User: My target is the putative pre-16S rRNA nuclease from Mycoplasma pneumoniae, and my starting design is a 64-residue minibinder.

Target: MQYILGIDFGLKRIGTALVNTIDRFPSPFRVFAVQNNLQQAVNTLFKDLKQAGYELVQIVIGFPHFHYQSSIQVSIHKFVELIKTRFNVPVTLIDESGTTSEVKANLQELGLKNRTFKKAKDTLAATLILERFLNQQKPN

Starting binder: YDDRDRNRRINELFRAAVRVLLRLLKRRGAGTDTDTRDRARRMARALVKFLAKLAADDDDDDDD

Structure prediction before any mutation:
Amino acid sequence: MQYILGIDFGLKRIGTALVNTIDRFPSPFRVFAVQNNLQQAVNTLFKDLKQAGYELVQIVIGFPHFHYQSSIQVSIHKFVELIKTRFNVPVTLIDESGTTSEVKANLQELGLKNRTFKKAKDTLAATLILERFLNQQKPN
Amino acid sequence: YDDRDRNRRINELFRAAVRVLLRLLKRRGAGTDTDTRDRARRMARALVKFLAKLAADDDDDDDD
């Protein structure tokens, strides 16, 4: 079974989601802590996916086109290069403008504890990034 | 500890998740058809399963 990996990149946490290429229903996967070590976070992600047996055909990374913070722009470019080096699949950047804010606002309705909310927010954001990517491909 | 209360909380969580996901899908251009409701339900089930896994792990993973 072949999968597409969706990534919501953050300076402290990386949210992930998976969708198989047949059913096309994105779902939350895991959250990875960055801890000021992007290489370690990418290595952990690679190991988890390989150990779980997920065969990837593509990676989609949410890219915040309208963020003005230089530190996040530098970090996401470094992250993308680490992903390309570690994985041998196409990497696509997708505009995530508004996705994180929509998830945060709506997810509060579930009444989750703080730690659970953070993980749910990040993985659901990654899920919606995959949903946007899949919708952009429909005209083809 | 009463299993009825646990089941009520799980059902409330699922219904809330369906409502949240349907709203998010609609804001992203999805219609109001049966297919969109089915997608929202499937995504909600996946989310609730993920949340249940997180609840089991939260006692172990993070110190305040």

What is the site like?

Expert: It is mostly helical. The target offers hydrophobic side chains such as L110, L124 and L128 among the acidic E102, E109 and E131, with a loop and strand around F25 and P28 alongside. The binder meets it with two helices. All structures and binding effects here are computed rather than measured.

User: Call the best design so far the reference, with each trial built on it. Following G31Y and M43I, how does the binder compare with the start?

Expert: It is predicted to bind better, and both substitutions carry forward. In the binder's loop, G31 has no steady contact, whereas Y31 hydrogen-bonds to target E131 and rests against N135. In helix 2, M43 only grazes target P26 and T127, while I43 packs against target E131. Either substitution could be responsible.

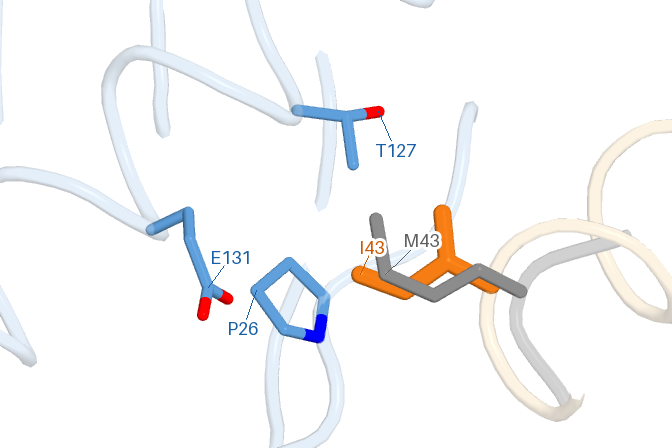
M43I beside target P26, T127 and E131, with the old side chain gray, the new one orange and target residues blue. Here and below, any dashes link polar atoms that lie close in one sampled model; the text follows the consensus of the predictions, so the two can differ.

User: Is R23Q with D61P an upgrade?

Expert: No, a large predicted downgrade. R23 in binder helix 1 hydrogen-bonds to target N106 and forms a salt bridge with E109. The shorter, neutral glutamine merely brushes N106. In the binder's tail, P61 loses only a faint contact with target R115, so losing the arginine is the likelier cause.

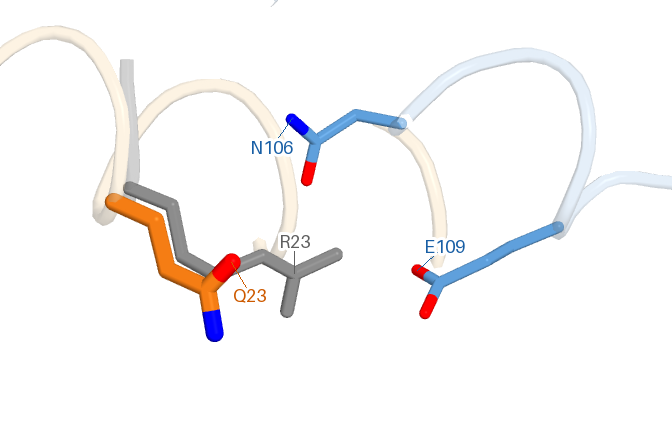
R23Q with target N106 and E109.

User: After Y31I, L54F and D59N, does binding go down?

Expert: Yes, predicted binding goes down. Lacking a hydroxyl, binder I31 loses the hydrogen bond to target E131, and its neighbour A30 lets go of target N135 and K138. Binder F54 meets target K119 as leucine does, and position 59 stays free, which points to the loop as the problem.

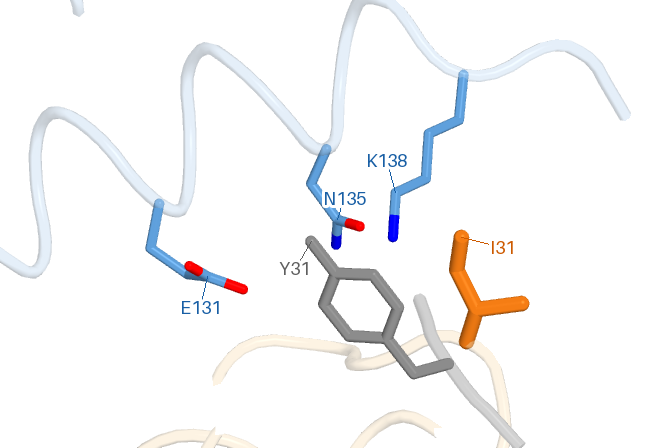
Y31I with target E131, N135 and K138.

User: Can the A30D, Y31K and R39H variant out-bind the reference?

Expert: No, it is predicted to fall far short, with no reliable placement on the target. In the reference, binder A30 contacts target N135 and K138, while binder Y31 and R39 both bond to target E131. Histidine, shorter and mostly neutral, probably cannot keep arginine's salt bridge, though the three effects cannot be separated.

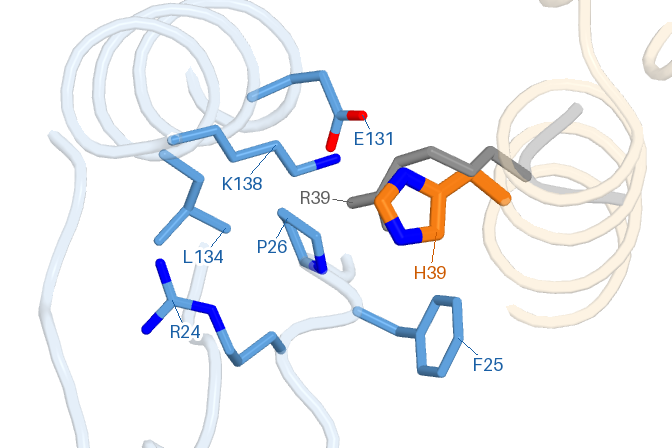
R39H with target R24, F25, P26, E131, L134 and K138.

User: Is the R28D and D59Q version a better binder?

Expert: No, it is modelled as a far poorer one, and its pose is uncertain. Binder R28, in helix 1, hydrogen-bonds to target T99 and pairs with E102, while binder D59 has no steady partner. Aspartate plausibly suffers from facing that acidic part of the target.

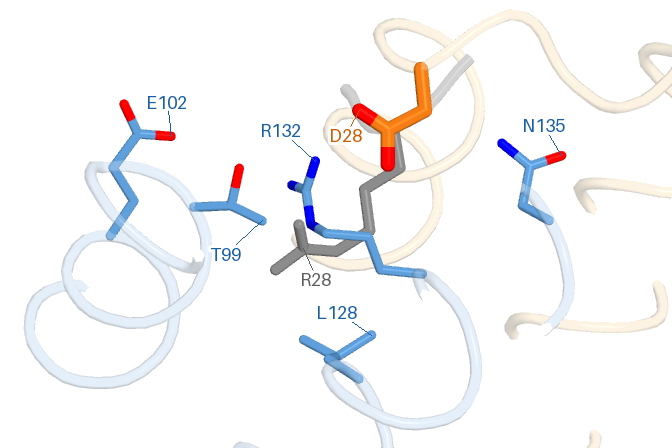
R28D with target T99, E102, L128, R132 and N135.

User: Following L13Y and R27K, how does the binder compare?

Expert: It is predicted to bind far worse. In helix 1, L13 lies against target L110, but the bulkier tyrosine meets target L112 instead. Binder K27 keeps arginine's salt bridge to target E102. Binder L24 and A30 also lose contacts, suggesting a disturbed fit along the helix and loop.

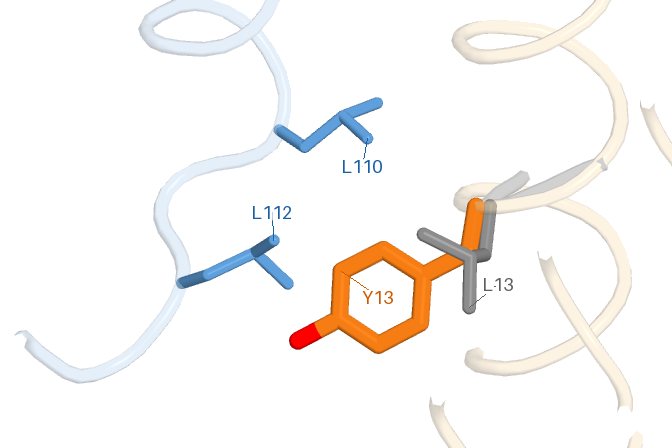
L13Y with target L110 and L112.

User: Is R23T with L24I an upgrade?

Expert: No, a predicted downgrade. Binder T23 loses arginine's bonds to target N106 and E109. Binder L24 nestles among target E102, V103, N106 and L128, while isoleucine, branching nearer the backbone, keeps only E102 and L128. Both the polar and the packing losses may matter.

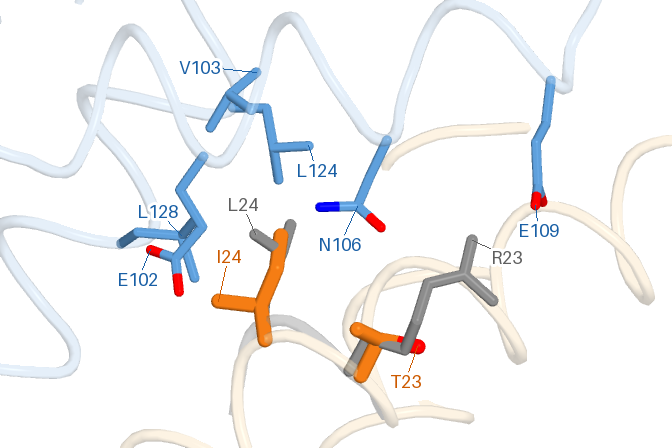
L24I and R23T with target E102, V103, N106, E109, L124 and L128.

User: After R19E and F50M, does binding drop?

Expert: Yes, predicted binding drops sharply, leaving no trustworthy pose. Binder R19 forms a salt bridge with target E109, which glutamate would be expected to repel. Methionine also removes the ring that binder F50 lays against target P28 and T123.

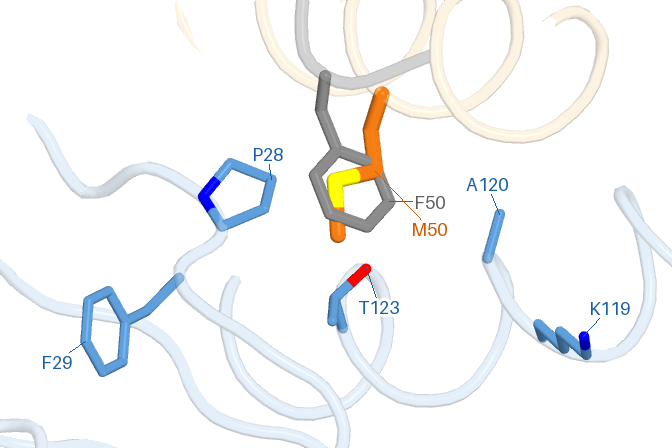
F50M with target P28, F29, K119, A120 and T123.

User: Can A17N with R42M out-bind the reference?

Expert: No, it falls far short in the prediction and finds no convincing position. Binder A17 lightly touches target L110, and binder R42 leans on target F25. A larger, polar asparagine may fit badly beside leucine, but the contacts do not settle the cause.

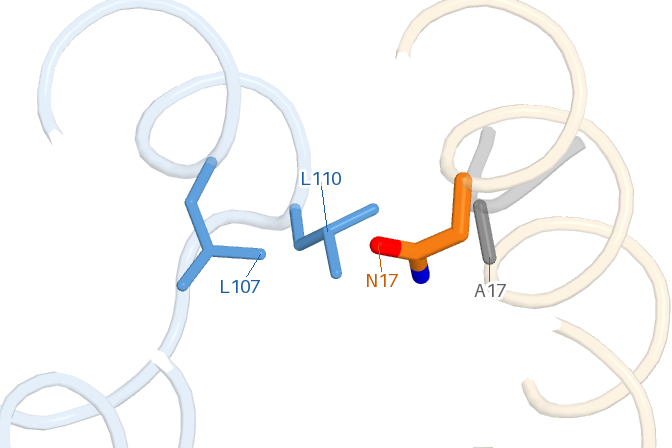
A17N, laid onto the reference pose, with target L107 and L110.

User: Is the R23L, R28Q and A30V version a better binder?

Expert: No, it is expected to be much poorer. Binder L23 loses arginine's hold on target N106 and E109. Binder Q28 trades target T99, E102 and L128 for N135, and binder V30 still touches N135 but lacks the backbone bond to target K138. Giving up salt bridges along helix 1 is a likely cost.

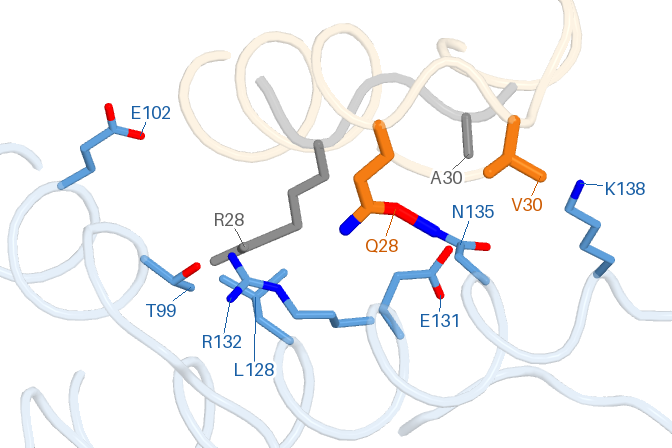
R28Q and A30V with target T99, E102, L128, N135 and K138 among the residues drawn.

User: Following A16F, L51Y and D62S, how does binding compare?

Expert: It is computed to be far worse, with no dependable pose. In the reference, binder A16 grazes target E109 and L110, binder L51 sits against target L112, and binder D62 is free. The new aromatic rings may be too bulky for those spaces.

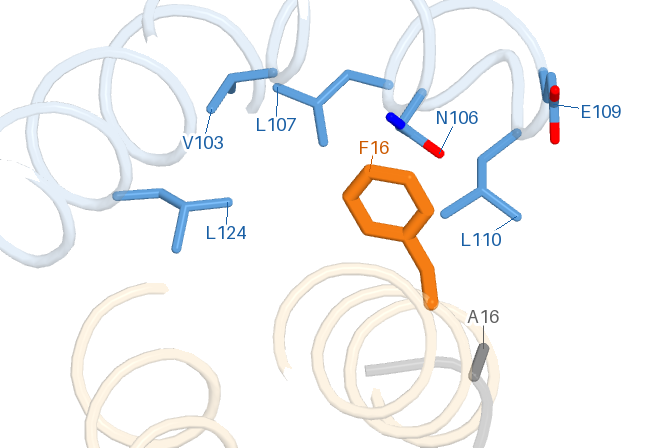
A16F with target V103, N106, L107, E109, L110 and L124.

User: Is L13S with R23L an upgrade?

Expert: No, a large predicted downgrade, and its placement is unresolved. Small, polar serine is probably a poor replacement for binder L13 against target L110. Leucine at binder position 23 cannot make arginine's polar bonds to target N106 and E109.

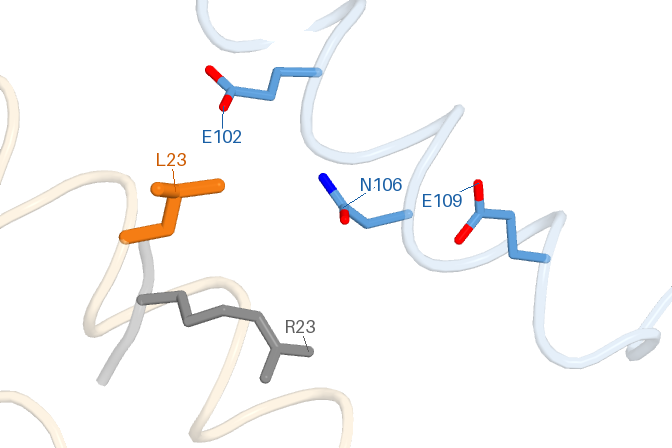
R23L with target E102, N106 and E109.

User: After R15P, D35E and F50Y, does binding go down?

Expert: No, predicted binding goes up instead, and all three join the reference. Binder Y50 keeps an aromatic ring against target P28 and T123. Binder positions 15 and 35, both helical, have no steady contact before or after. The contacts do not explain the gain: binder Y31 even loses its hydrogen bond to target E131.

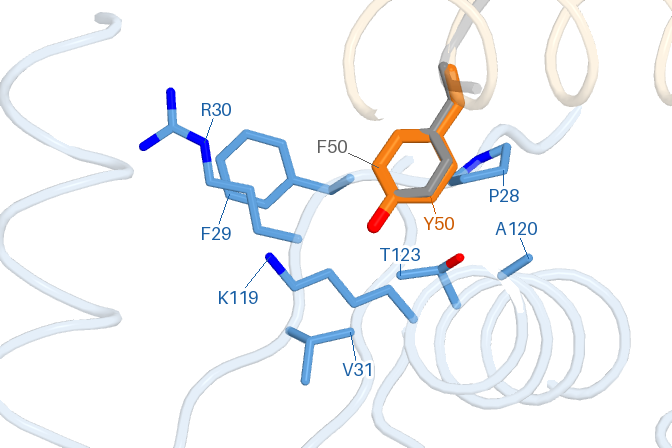
F50Y with target P28, F29, R30, V31, K119, A120 and T123.

User: Can the V20I, R28M and T32S variant out-bind this reference?

Expert: No, it is predicted to fall far short. Binder V20 rests on target N106 and E109, and binder R28 bonds to target T99, E102 and N135. Neither replacement holds a steady contact, and binder position 32 remains free. The binder appears to shift, and no single substitution can be blamed.

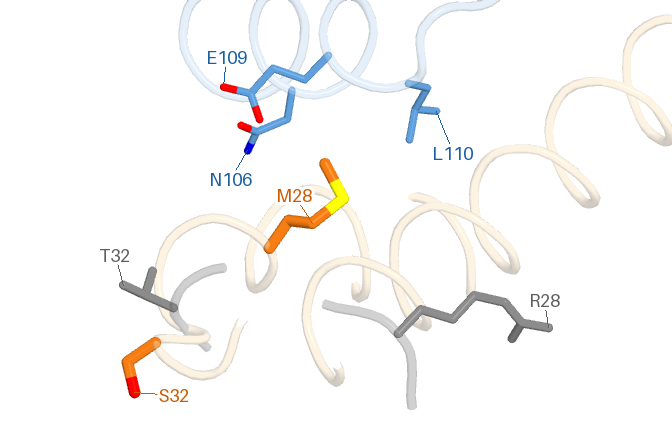
R28M and T32S, with the old binder laid onto the new pose, and target N106, E109 and L110.

User: Is the Y1M, R28M and A30G version a better binder?

Expert: Yes, it is predicted to be better, and it becomes the reference. Binder M28 gives up arginine's polar bonds but packs against target E131 and R132, plausibly relieving repulsion from R132. Where binder A30 only grazes target N135, the backbones of binder G29 and G30 now bond to target N135 and K138, perhaps helped by glycine's flexibility. Binder Y31 regains its bond to target E131, binder E35 pairs with target K138, and position 1 stays free. Since R28M also appears in the previous trial, its value seems to depend on the accompanying substitutions.

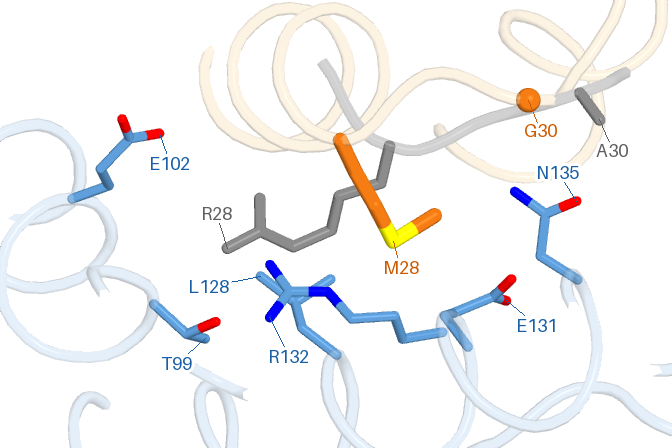
R28M and A30G with target T99, E102, L128, E131, R132 and N135.

User: Following A55E and D58S, how does the binder compare?

Expert: It is predicted to bind better, and both carry forward. In helix 2, E55 just reaches target L112 and T116, which alanine does not, while S58 in the tail loses a faint contact with target R115. The benefit may be indirect, as binder L13 and A16 now settle against target L110, and binder L51 against target A120.

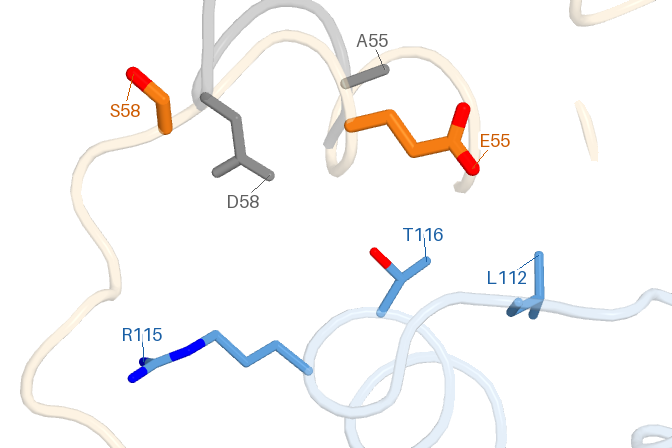
D58S and A55E with target L112, R115 and T116.

User: Is R27F with D62N an upgrade?

Expert: No, a steep predicted downgrade, without a credible pose. Binder R27 forms a salt bridge with target E102 that phenylalanine cannot make. Binder D62 only skims target R115, so the arginine is probably the greater loss.

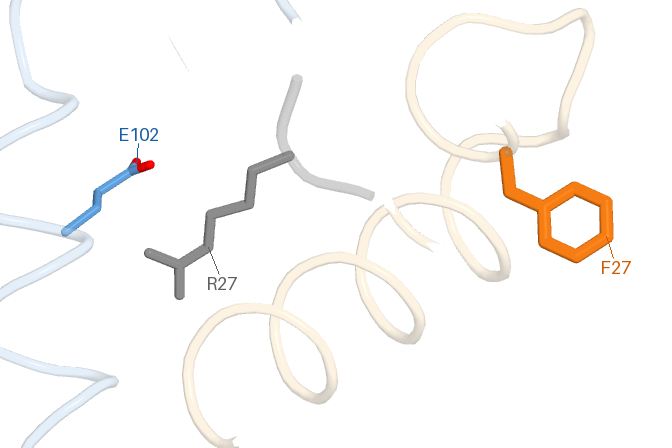
R27F, laid onto the reference pose, with target E102.

User: After V20I, K49E and L51I, does binding go down?

Expert: No, predicted binding stays about level, so the reference stands. Binder I20 adds target E109 and L110 to valine's contact with N106. Binder I51 keeps target L112 and A120, and position 49 stays free. Lost packing at binder A16 and L24 may offset the gains.

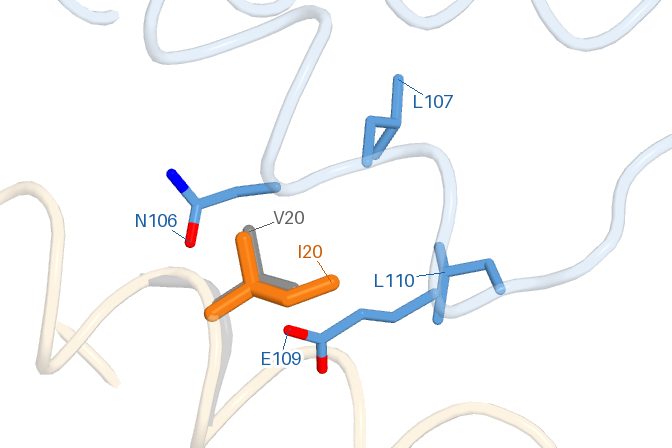
V20I with target N106, L107, E109 and L110.

User: Which design is best overall?

Expert: The one carrying Y1M, R15P, R28M, A30G, G31Y, D35E, M43I, F50Y, A55E and D58S. It is predicted to bind far better than the start, with a confidently modelled interface.

Final binder: MDDRDRNRRINELFPAAVRVLLRLLKRMGGYTDTETRDRARRIARALVKYLAKLEADSDDDDDD

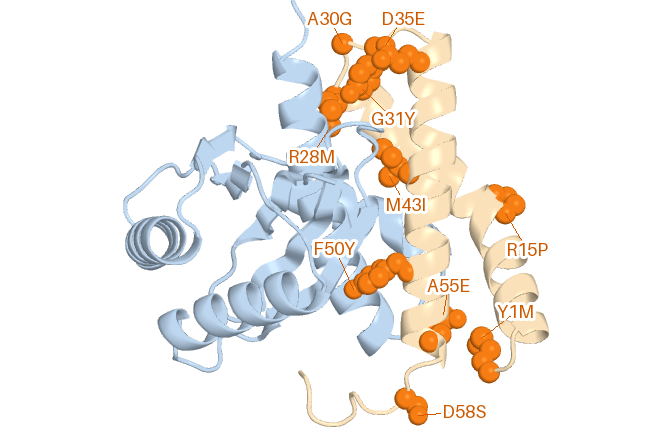
The final complex, with the target pale blue, the binder pale orange and side chains that differ from the start as orange spheres.

User: What does this target want from a binder?

Expert: The predictions favor long, positive side chains on helix 1, with binder R19 and R23 facing target E109 and binder R27 facing target E102. Beside them they favor aliphatic packing from binder L13, L21 and L24, valine or isoleucine at 20, and small residues at 16 and 17.

Around target E131, R132, N135 and K138, they favor the combination of binder M28, glycines at 29 and 30, a hydrogen-bonding Y31, an acidic E35 and a basic R39. Further along helix 2, they favor an aromatic ring at 50 against target P28 and T123, and aliphatic residues at binder 51 and 54.

They disfavor variants that remove the charges at binder 19, 23, 27 or 39, face the target's glutamates with acids, or put bulky rings at 13, 16 or 51. Every trial combines substitutions, so each of these preferences remains an inference.